# Mutating a nanobody against a bacterial secondary thiamine-phosphate synthase enzyme

The target, a bacterial secondary thiamine-phosphate synthase enzyme: MAVHGGMLRVETAGDGKIVDLTDGVRSVVRTSGVVRGAATVFARGATVAVTTMEYEPGGVEDLTELLEQLVPRARAWAHSRLNGDTNAHAHVRAALIGPSESVPIVEGELLLGTWQQIVLLDFDDRPRQREVAVQILS

The starting nanobody: QVQLVESGGGLVQPGGSLRLSCVDSRSLLIFYDLNWYRQAPGKERELVAALFKGNIELYADSVKGRFTISRDNAKNTVYLQMRDLKPEDTAVYYCNLYDPKTGEATPWGQGTQVTVSS

Predicted complex (target, then binder):
Amino acid sequence: MAVHGGMLRVETAGDGKIVDLTDGVRSVVRTSGVVRGAATVFARGATVAVTTMEYEPGGVEDLTELLEQLVPRARAWAHSRLNGDTNAHAHVRAALIGPSESVPIVEGELLLGTWQQIVLLDFDDRPRQREVAVQILS
Amino acid sequence: QVQLVESGGGLVQPGGSLRLSCVDSRSLLIFYDLNWYRQAPGKERELVAALFKGNIELYADSVKGRFTISRDNAKNTVYLQMRDLKPEDTAVYYCNLYDPKTGEATPWGQGTQVTVSS
């Protein structure tokens, strides 16, 4: 009874591009009419992740550089050797961050801070169309 | 207050296709969320599809995979391409522009009727 939702379709350039999903999620909440509950945001794919951050050029650059330092593309990854691909770093980065966030809804609004956006990270090494499910539970 | 003008509706058989258009000569589409809603008789208006900044598309579960929202900025036109139409898609379809900074939306137009009959 109390499940509403929508699917966001996002064209990504890949390679660590970060896309601001906040307005899309707000639209699902607004149209659901839910006043108190939660929005669960889930990105479908092994090389994508969802988190919150301040979505601005400096922070995006800093996160991107840190991920390259910690989980570099140019490494002898077992996944790449065993599967014959070049995107092992994308799988590892996605697993470290996770594919979903749950954001409370209070008074019909997402309970986000002023400088807090819901973002999609697409770590794959090619452009893709990604699906992001938004489920509203009340 | 200027209203958007919807067009492209009509009578179609199940499985058919239609492309709806929505024209607003005053707005710059790239600054707004672009929305298609529908309202069936006796039901509340519901969001069908939206197009946000960054070309992020939203679809209601009921139309996912069958409908595509798009825009043509040169013509100030929003489109809704509908394929594999079903009787439950019968409704009056409306568009609006929504400014996420102010929370304001354009007024509803007259809409365009889509009828899917078996």
């Amino acid at each position: 009874m109390a499940v509403h939702g929508g699917m966001l379709r996002v064209e990504t350039a890949g390679d660590g591009k970060i896309v601001d999903l906040t307005d899309g999620v707000r639209s699902v909440v607004r149209t659901s009419g839910v006043v108190r509950g939660a929005a669960t945001v889930f990105a479908r794919g092994a090389t994508v992740a969802v988190t919150t951050m301040e979505y601005e050029p400096g922070g995006v650059e800093d996160l991107t550089e840190l991920l390259e330092q910690l989980v570099p593309r140019a490494r002898a990854w077992a996944h790449s050797r065993l599967n014959g691909d070049t995107n092992a770093h994308a799988h590892v980065r996605a697993a470290l961050i996770g594919p979903s966030e749950s954001v409370p809804i209070v008074e019909g609004e997402l309970l986000l801070g002023t400088w807090q956006q819901i973002v999609l990270l697409d770590f794959d090494d090619r452009p893709r169309q990604r699906e992001v499910a938004v489920q509203i539970l009340s | 207050q200027v209203q958007l003008v919807e067009s492209g509706g009509g009578l179609v058989q199940p499985g058919g296709s239609l492309r709806l258009s929505c024209v607003d000569s005053r707005s710059l589409l790239i600054f707004y969320d672009l929305n298609w809603y529908r309202q069936a008789p006796g039901k509340e208006r519901e969001l069908v599809a939206a197009l946000f900044k960054g070309n992020i598309e939203l679809y209601a579960d009921s139309v996912k995979g069958r409908f595509t929202i798009s825009r043509d900025n040169a013509k100030n036109t929003v489109y809704l391409q509908m394929r594999d139409l079903k009787p439950e898609d019968t409704a009056v379809y409306y568009c609006n522009l929504y400014d996420p900074k102010t929370g304001e939306a354009t007024p509803w137009g007259q809409g365009t009727q889509v009828t899917v009959s078996s």

The site combines target strands with a neighbouring helix. Nanobody E57 and Y59, in CDR2, form backbone hydrogen bonds with target strand residues R9 and M7, while nanobody I56 and L58 lie against nonpolar residues around target L8. Nanobody L47, F52 and Y98 meet the helix at G24, S27, R30 and T31.

Numbering runs sequentially along each chain and follows no antibody scheme. Every structure here is a prediction, and every outcome is computed rather than measured.

## I56R/Y98T

Nanobody I56, in CDR2, touches target L8, V10 and V19, and Y98, in CDR3, rests against target R30. What happens when they become arginine and threonine?

Result: The mutant is far less likely to bind, by the model, and cannot be placed reliably on the target. A charge on a nonpolar patch and the loss of an aromatic ring could each be costly, but this mutant cannot separate them. The starting nanobody remains the working design.

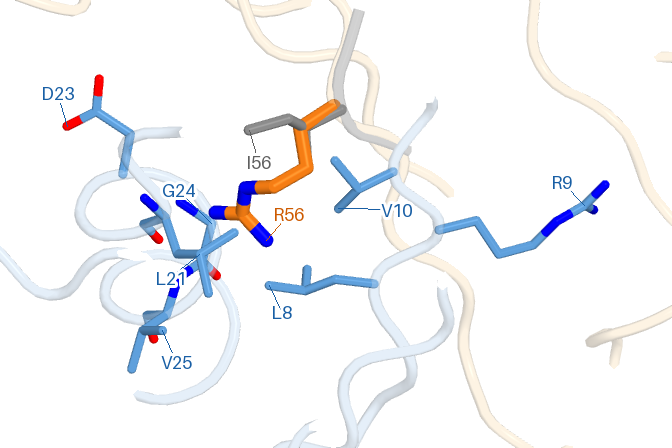
I56R is laid onto the earlier design's pose near target L8, V10 and L21, with the old side chain gray, the new one orange and target residues blue. Only one of the repeated predictions is pictured each time, with dashes for its possible hydrogen bonds; the text counts only contacts that most of the models share.

## P100K

P100, in the nanobody's CDR3, makes no consistent contact with the target. How does lysine fare here?

Result: Predicted affinity increases. K100 lies against D23 of the target helix and forms a salt bridge with it, so the gain probably comes from giving that acidic residue a positive partner. P100K enters the working design.

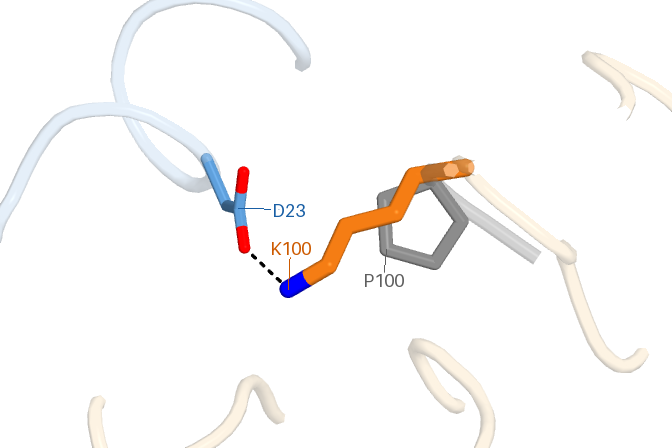
P100K is shown with target D23.

## Y98W

Nanobody Y98 leans on target R30. What does the larger ring system of tryptophan do?

Result: Predicted affinity is much lower, and the working design keeps tyrosine. W98 still touches target R30, so the contacts do not explain the drop. The extra bulk may be awkward in this particular pose.

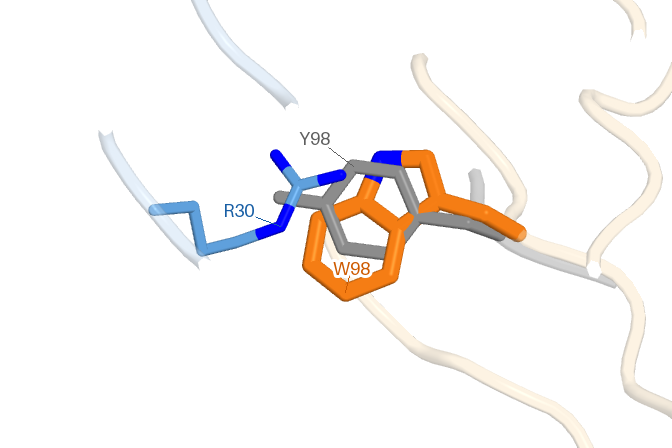
Y98W is shown with target R30.

## Y59G

In CDR2, Y59 pairs its backbone with target M7 and rests against target R9. What follows from removing its side chain?

Result: The modelled interface deteriorates, so Y59 stays. G59 keeps the backbone bond but loses target R9, and framework K64 leaves target M7. Nanobody D61 now touches target G5, and the backbone of nanobody F67 bonds to target R9. These additions apparently do not make up for the lost packing and glycine's greater flexibility.

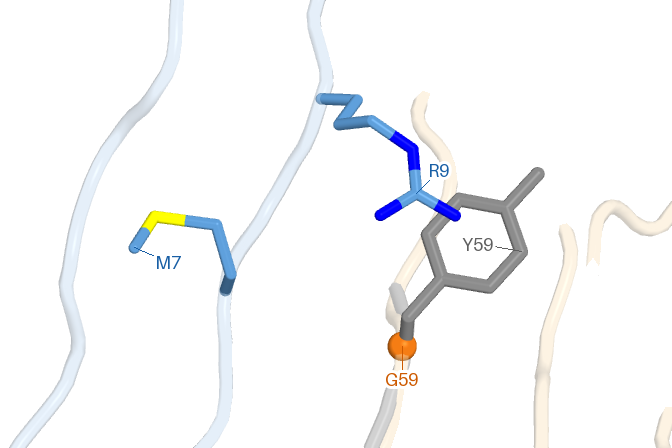
Y59G appears beside target M7 and R9.

## I56V

In the working design, I56 touches target L8, V10, V19 and L21. Valine is also branched and nonpolar, but one carbon smaller. How does it compare?

Result: The mutation is predicted to improve binding and is carried forward. V56 keeps target L8, V10 and L21 but gives up V19. Nanobody L47 and E57 also lose their packing against target T31 and R9, respectively, and Y59 loses its backbone bond to target M7. Such losses cannot explain a gain, though valine may fit the patch with less strain.

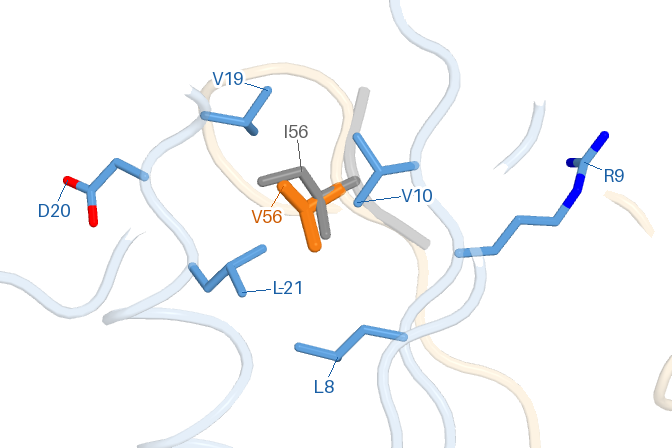
I56V is shown among target L8, V10, V19 and L21.

## F52Y

The ring of F52, in CDR2, covers D23, G24 and S27 on the target helix. What is the effect of adding a hydroxyl?

Result: Predicted affinity decreases sharply, and F52 is retained. Y52 touches the same residues and adds a hydrogen bond to target S27, while nanobody Y59 regains its bond to target M7. The contacts alone do not account for the loss. Perhaps burying the hydroxyl costs more, in crowding or lost hydration, than its bond repays.

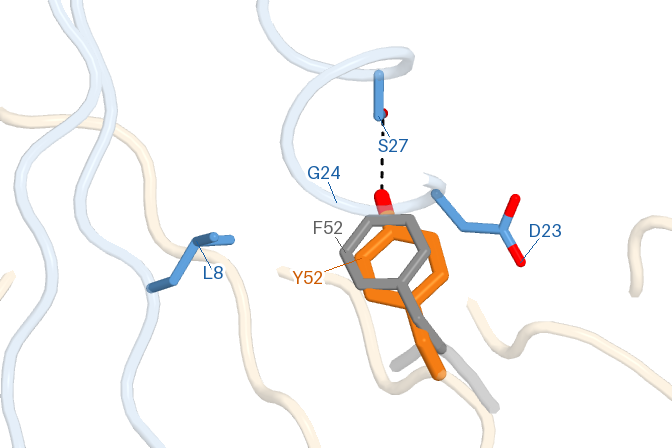
F52Y is shown with target L8, D23, G24 and S27.

## L58I

L58, in CDR2, reaches both the target strand, at G6 and L8, and the helix, at V28. How does its isomer isoleucine perform?

Result: By the model, this mutant is much less likely to bind, and no dependable pose emerges. Isoleucine branches closer to the backbone, which suggests that shape matters here as well as hydrophobicity. The working design keeps L58.

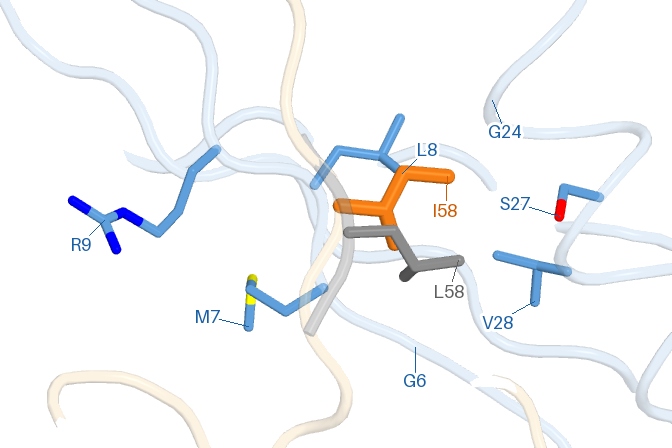
L58I appears with target G6, L8, V28 and their neighbours.

## Y98T

Nanobody Y98 still contacts target R30. What does threonine do when it is the only mutation?

Result: It is predicted to impair binding severely and is discarded. T98 has no lasting target contact, and nanobody K100 loses both its packing and its salt bridge with target D23. A large ring at 98 may help hold CDR3 against the helix. Y98T could therefore have been enough to harm I56R/Y98T, although the background differs and arginine's own effect remains unknown.

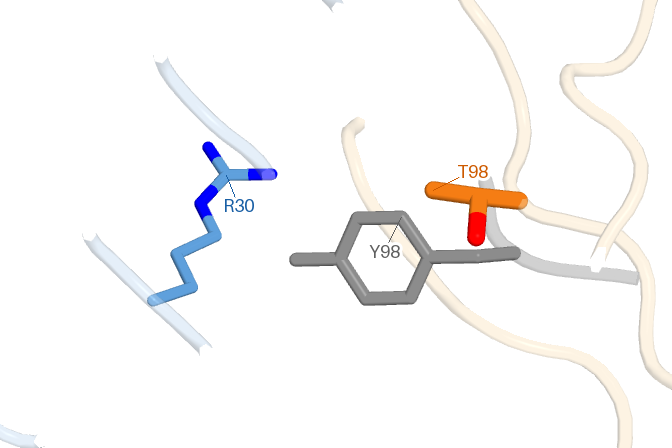
Y98T is shown with target R30.

## G54N

G54, in the nanobody's CDR2, has no regular partner on the target. What changes with asparagine?

Result: The modelled interface improves, and G54N joins the working design. N54 hydrogen-bonds to the backbone of target D20. Nanobody L47 returns to target T31 and Y59 recovers its backbone bond with target M7, although V56 loses target L21. The new bond plausibly anchors the loop and helps seat the strand that follows it.

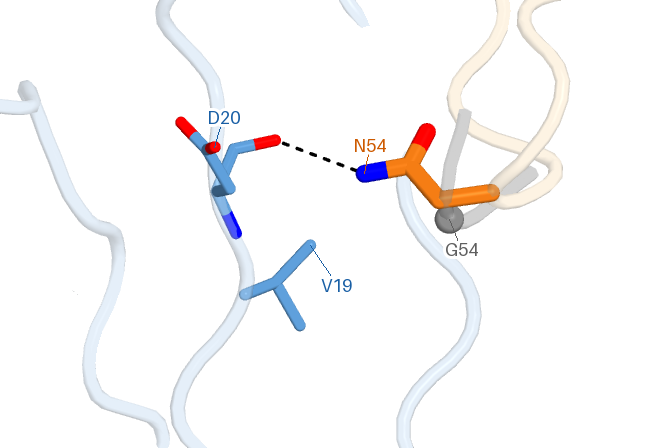
G54N is shown beside target V19 and D20.

## V56P/E57Q

Nanobody V56 touches target L8 and V10. Its neighbour E57 engages target R9 through backbone pairing, packing and, at this stage, a salt bridge. What do proline and glutamine bring?

Result: The pair is predicted to impair binding greatly, leaving no trustworthy pose, and neither mutation is kept. Proline may distort the backbone beside the paired strands, while neutral glutamine cannot form the salt bridge. Either or both could be responsible.

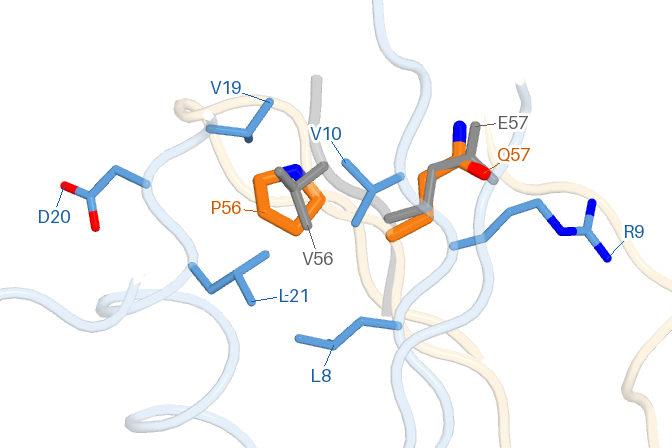
V56P/E57Q is shown with target L8, R9, V10 and nearby residues.

## V56A/Y59F

Nanobody V56 sits against target L8 and V10, while Y59 bonds to the backbone of target M7 and touches R9. What happens when both side chains are trimmed?

Result: The mutant is far less likely to bind, by the model, and its placement is uncertain. Alanine may be too small to cover the nonpolar patch, but a role for the missing tyrosine hydroxyl cannot be excluded. The working design is unchanged.

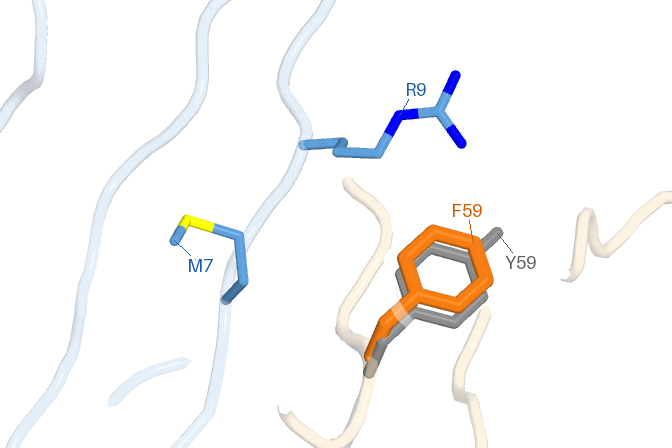
Y59F is shown with target M7 and R9.

## Y98W alongside V56 and N54

In the present working design, Y98 has no persistent target contact. How does tryptophan fare in this setting?

Result: Predicted affinity is about the same, and Y98 stays. W98 reaches target R30 without evident benefit. The same mutation is very costly before I56V and G54N are added, so its effect depends on the background. A better-seated CDR2 may make the bulk easier to tolerate.

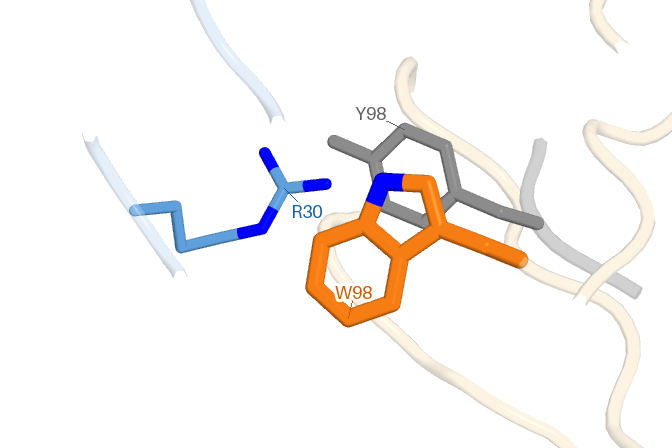
Y98W appears next to target R30.

## K53L

Nanobody K53 lies between F52 and N54 in CDR2, without a stable target contact of its own. What comes of exchanging its charge for a nonpolar side chain?

Result: The modelled interface is essentially unchanged. L53 does not engage the target either, which probably explains the indifference. The working design retains lysine.

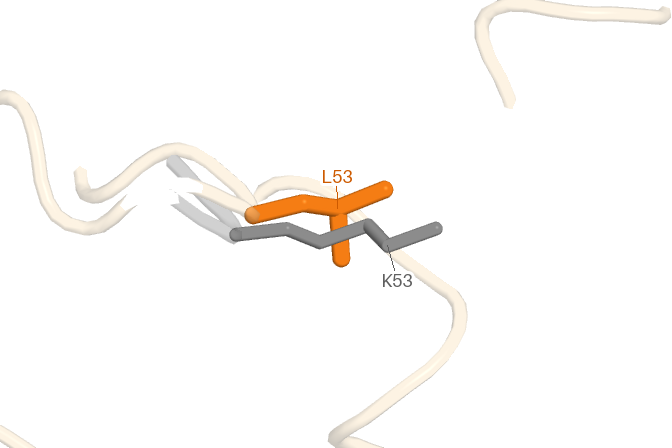
K53L is shown with no target residue near enough to draw.

## Y32N/G103K

Neither Y32, in CDR1, nor G103, in CDR3, touches the target consistently. What do asparagine and lysine do at these positions?

Result: Predicted affinity is higher, and both mutations are carried forward. K103 forms a salt bridge with E109 in a target loop, while nanobody N32 finds no regular partner. The charge pair is the more visible explanation, but neither mutation is tested alone, so the credit cannot be assigned.

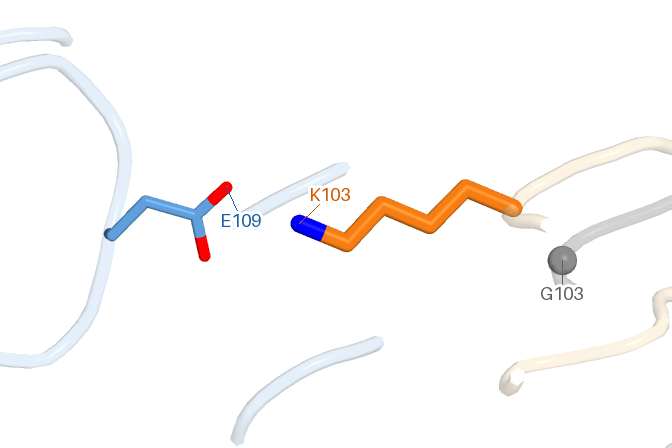
G103K is shown with target E109.

## F52L/V56T

Nanobody F52 lies over target D23, G24 and S27, and V56 meets target L8 and V10. What happens when the ring becomes a leucine and valine becomes the similarly shaped but polar threonine?

Result: The modelled interface deteriorates badly, and the mutant is set aside. L52 keeps only target D23, T56 keeps only target L8, and nanobody N54 loses its bond to target D20. In exchange, nanobody E57 gains a salt bridge with target R9, L58 reaches target S27, D61 meets target G5, and D33 is no longer near the like-charged target D23. Poorer nonpolar packing probably outweighs these gains, though each mutation's share is unknown.

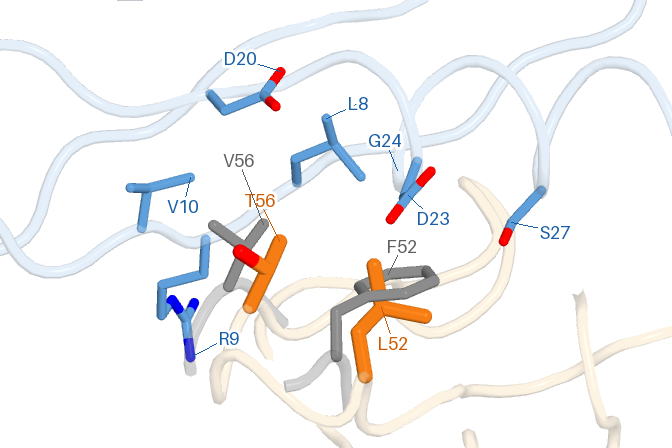
F52L/V56T is shown with target L8, V10, D20, D23, G24 and S27.

## The design with Y32N/G54N/I56V/P100K/G103K

The best design overall: QVQLVESGGGLVQPGGSLRLSCVDSRSLLIFNDLNWYRQAPGKERELVAALFKNNVELYADSVKGRFTISRDNAKNTVYLQMRDLKPEDTAVYYCNLYDKKTKEATPWGQGTQVTVSS

Its predicted affinity is much higher than the starting nanobody's, and its interface is modelled with confidence.

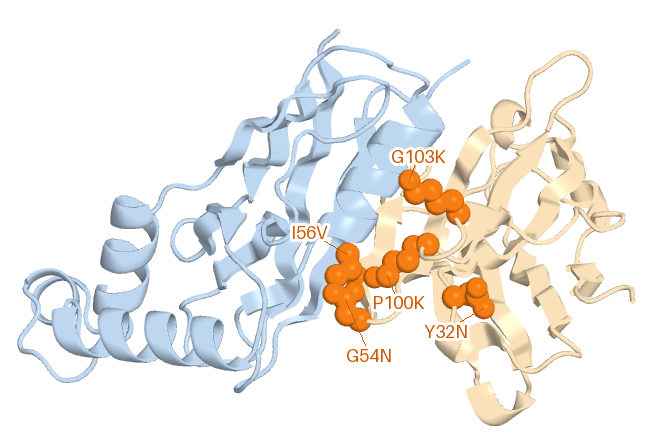
The whole final complex shows the target in pale blue and the nanobody in pale orange, with side chains that differ from the start as orange spheres.

## What this target wants from a binder

The predictions favor an interface built on CDR2. Binder E57 and Y59 pair their backbones with target R9 and M7, and closely fitted nonpolar side chains sit alongside: phenylalanine at 52 against the helix, valine at 56 on target L8 and V10, and leucine at 58 between strand and helix. Framework E44, L47 and K64 add contacts with target M1, T31 and M7, respectively.

Around this core, they favor polar partners at previously unengaged positions: asparagine at 54 for the backbone of target D20, and lysine at 100 for target D23. Lysine at 103 pairs with target E109, though its benefit is seen only together with Y32N. Tyrosine is the most dependable choice at 98, against target R30, while 53 accepts lysine or leucine. Binder D33 remains near target D23, a possible repulsion that no mutation tests directly.

The predictions disfavor even modest changes such as F52Y and L58I, as well as glycine at 59 and threonine at 98. Tryptophan at 98 is neutral at best. Arginine, proline, alanine and threonine at 56 all occur in mutants with much poorer predicted binding, but always beside a second mutation, so the case against each is less certain.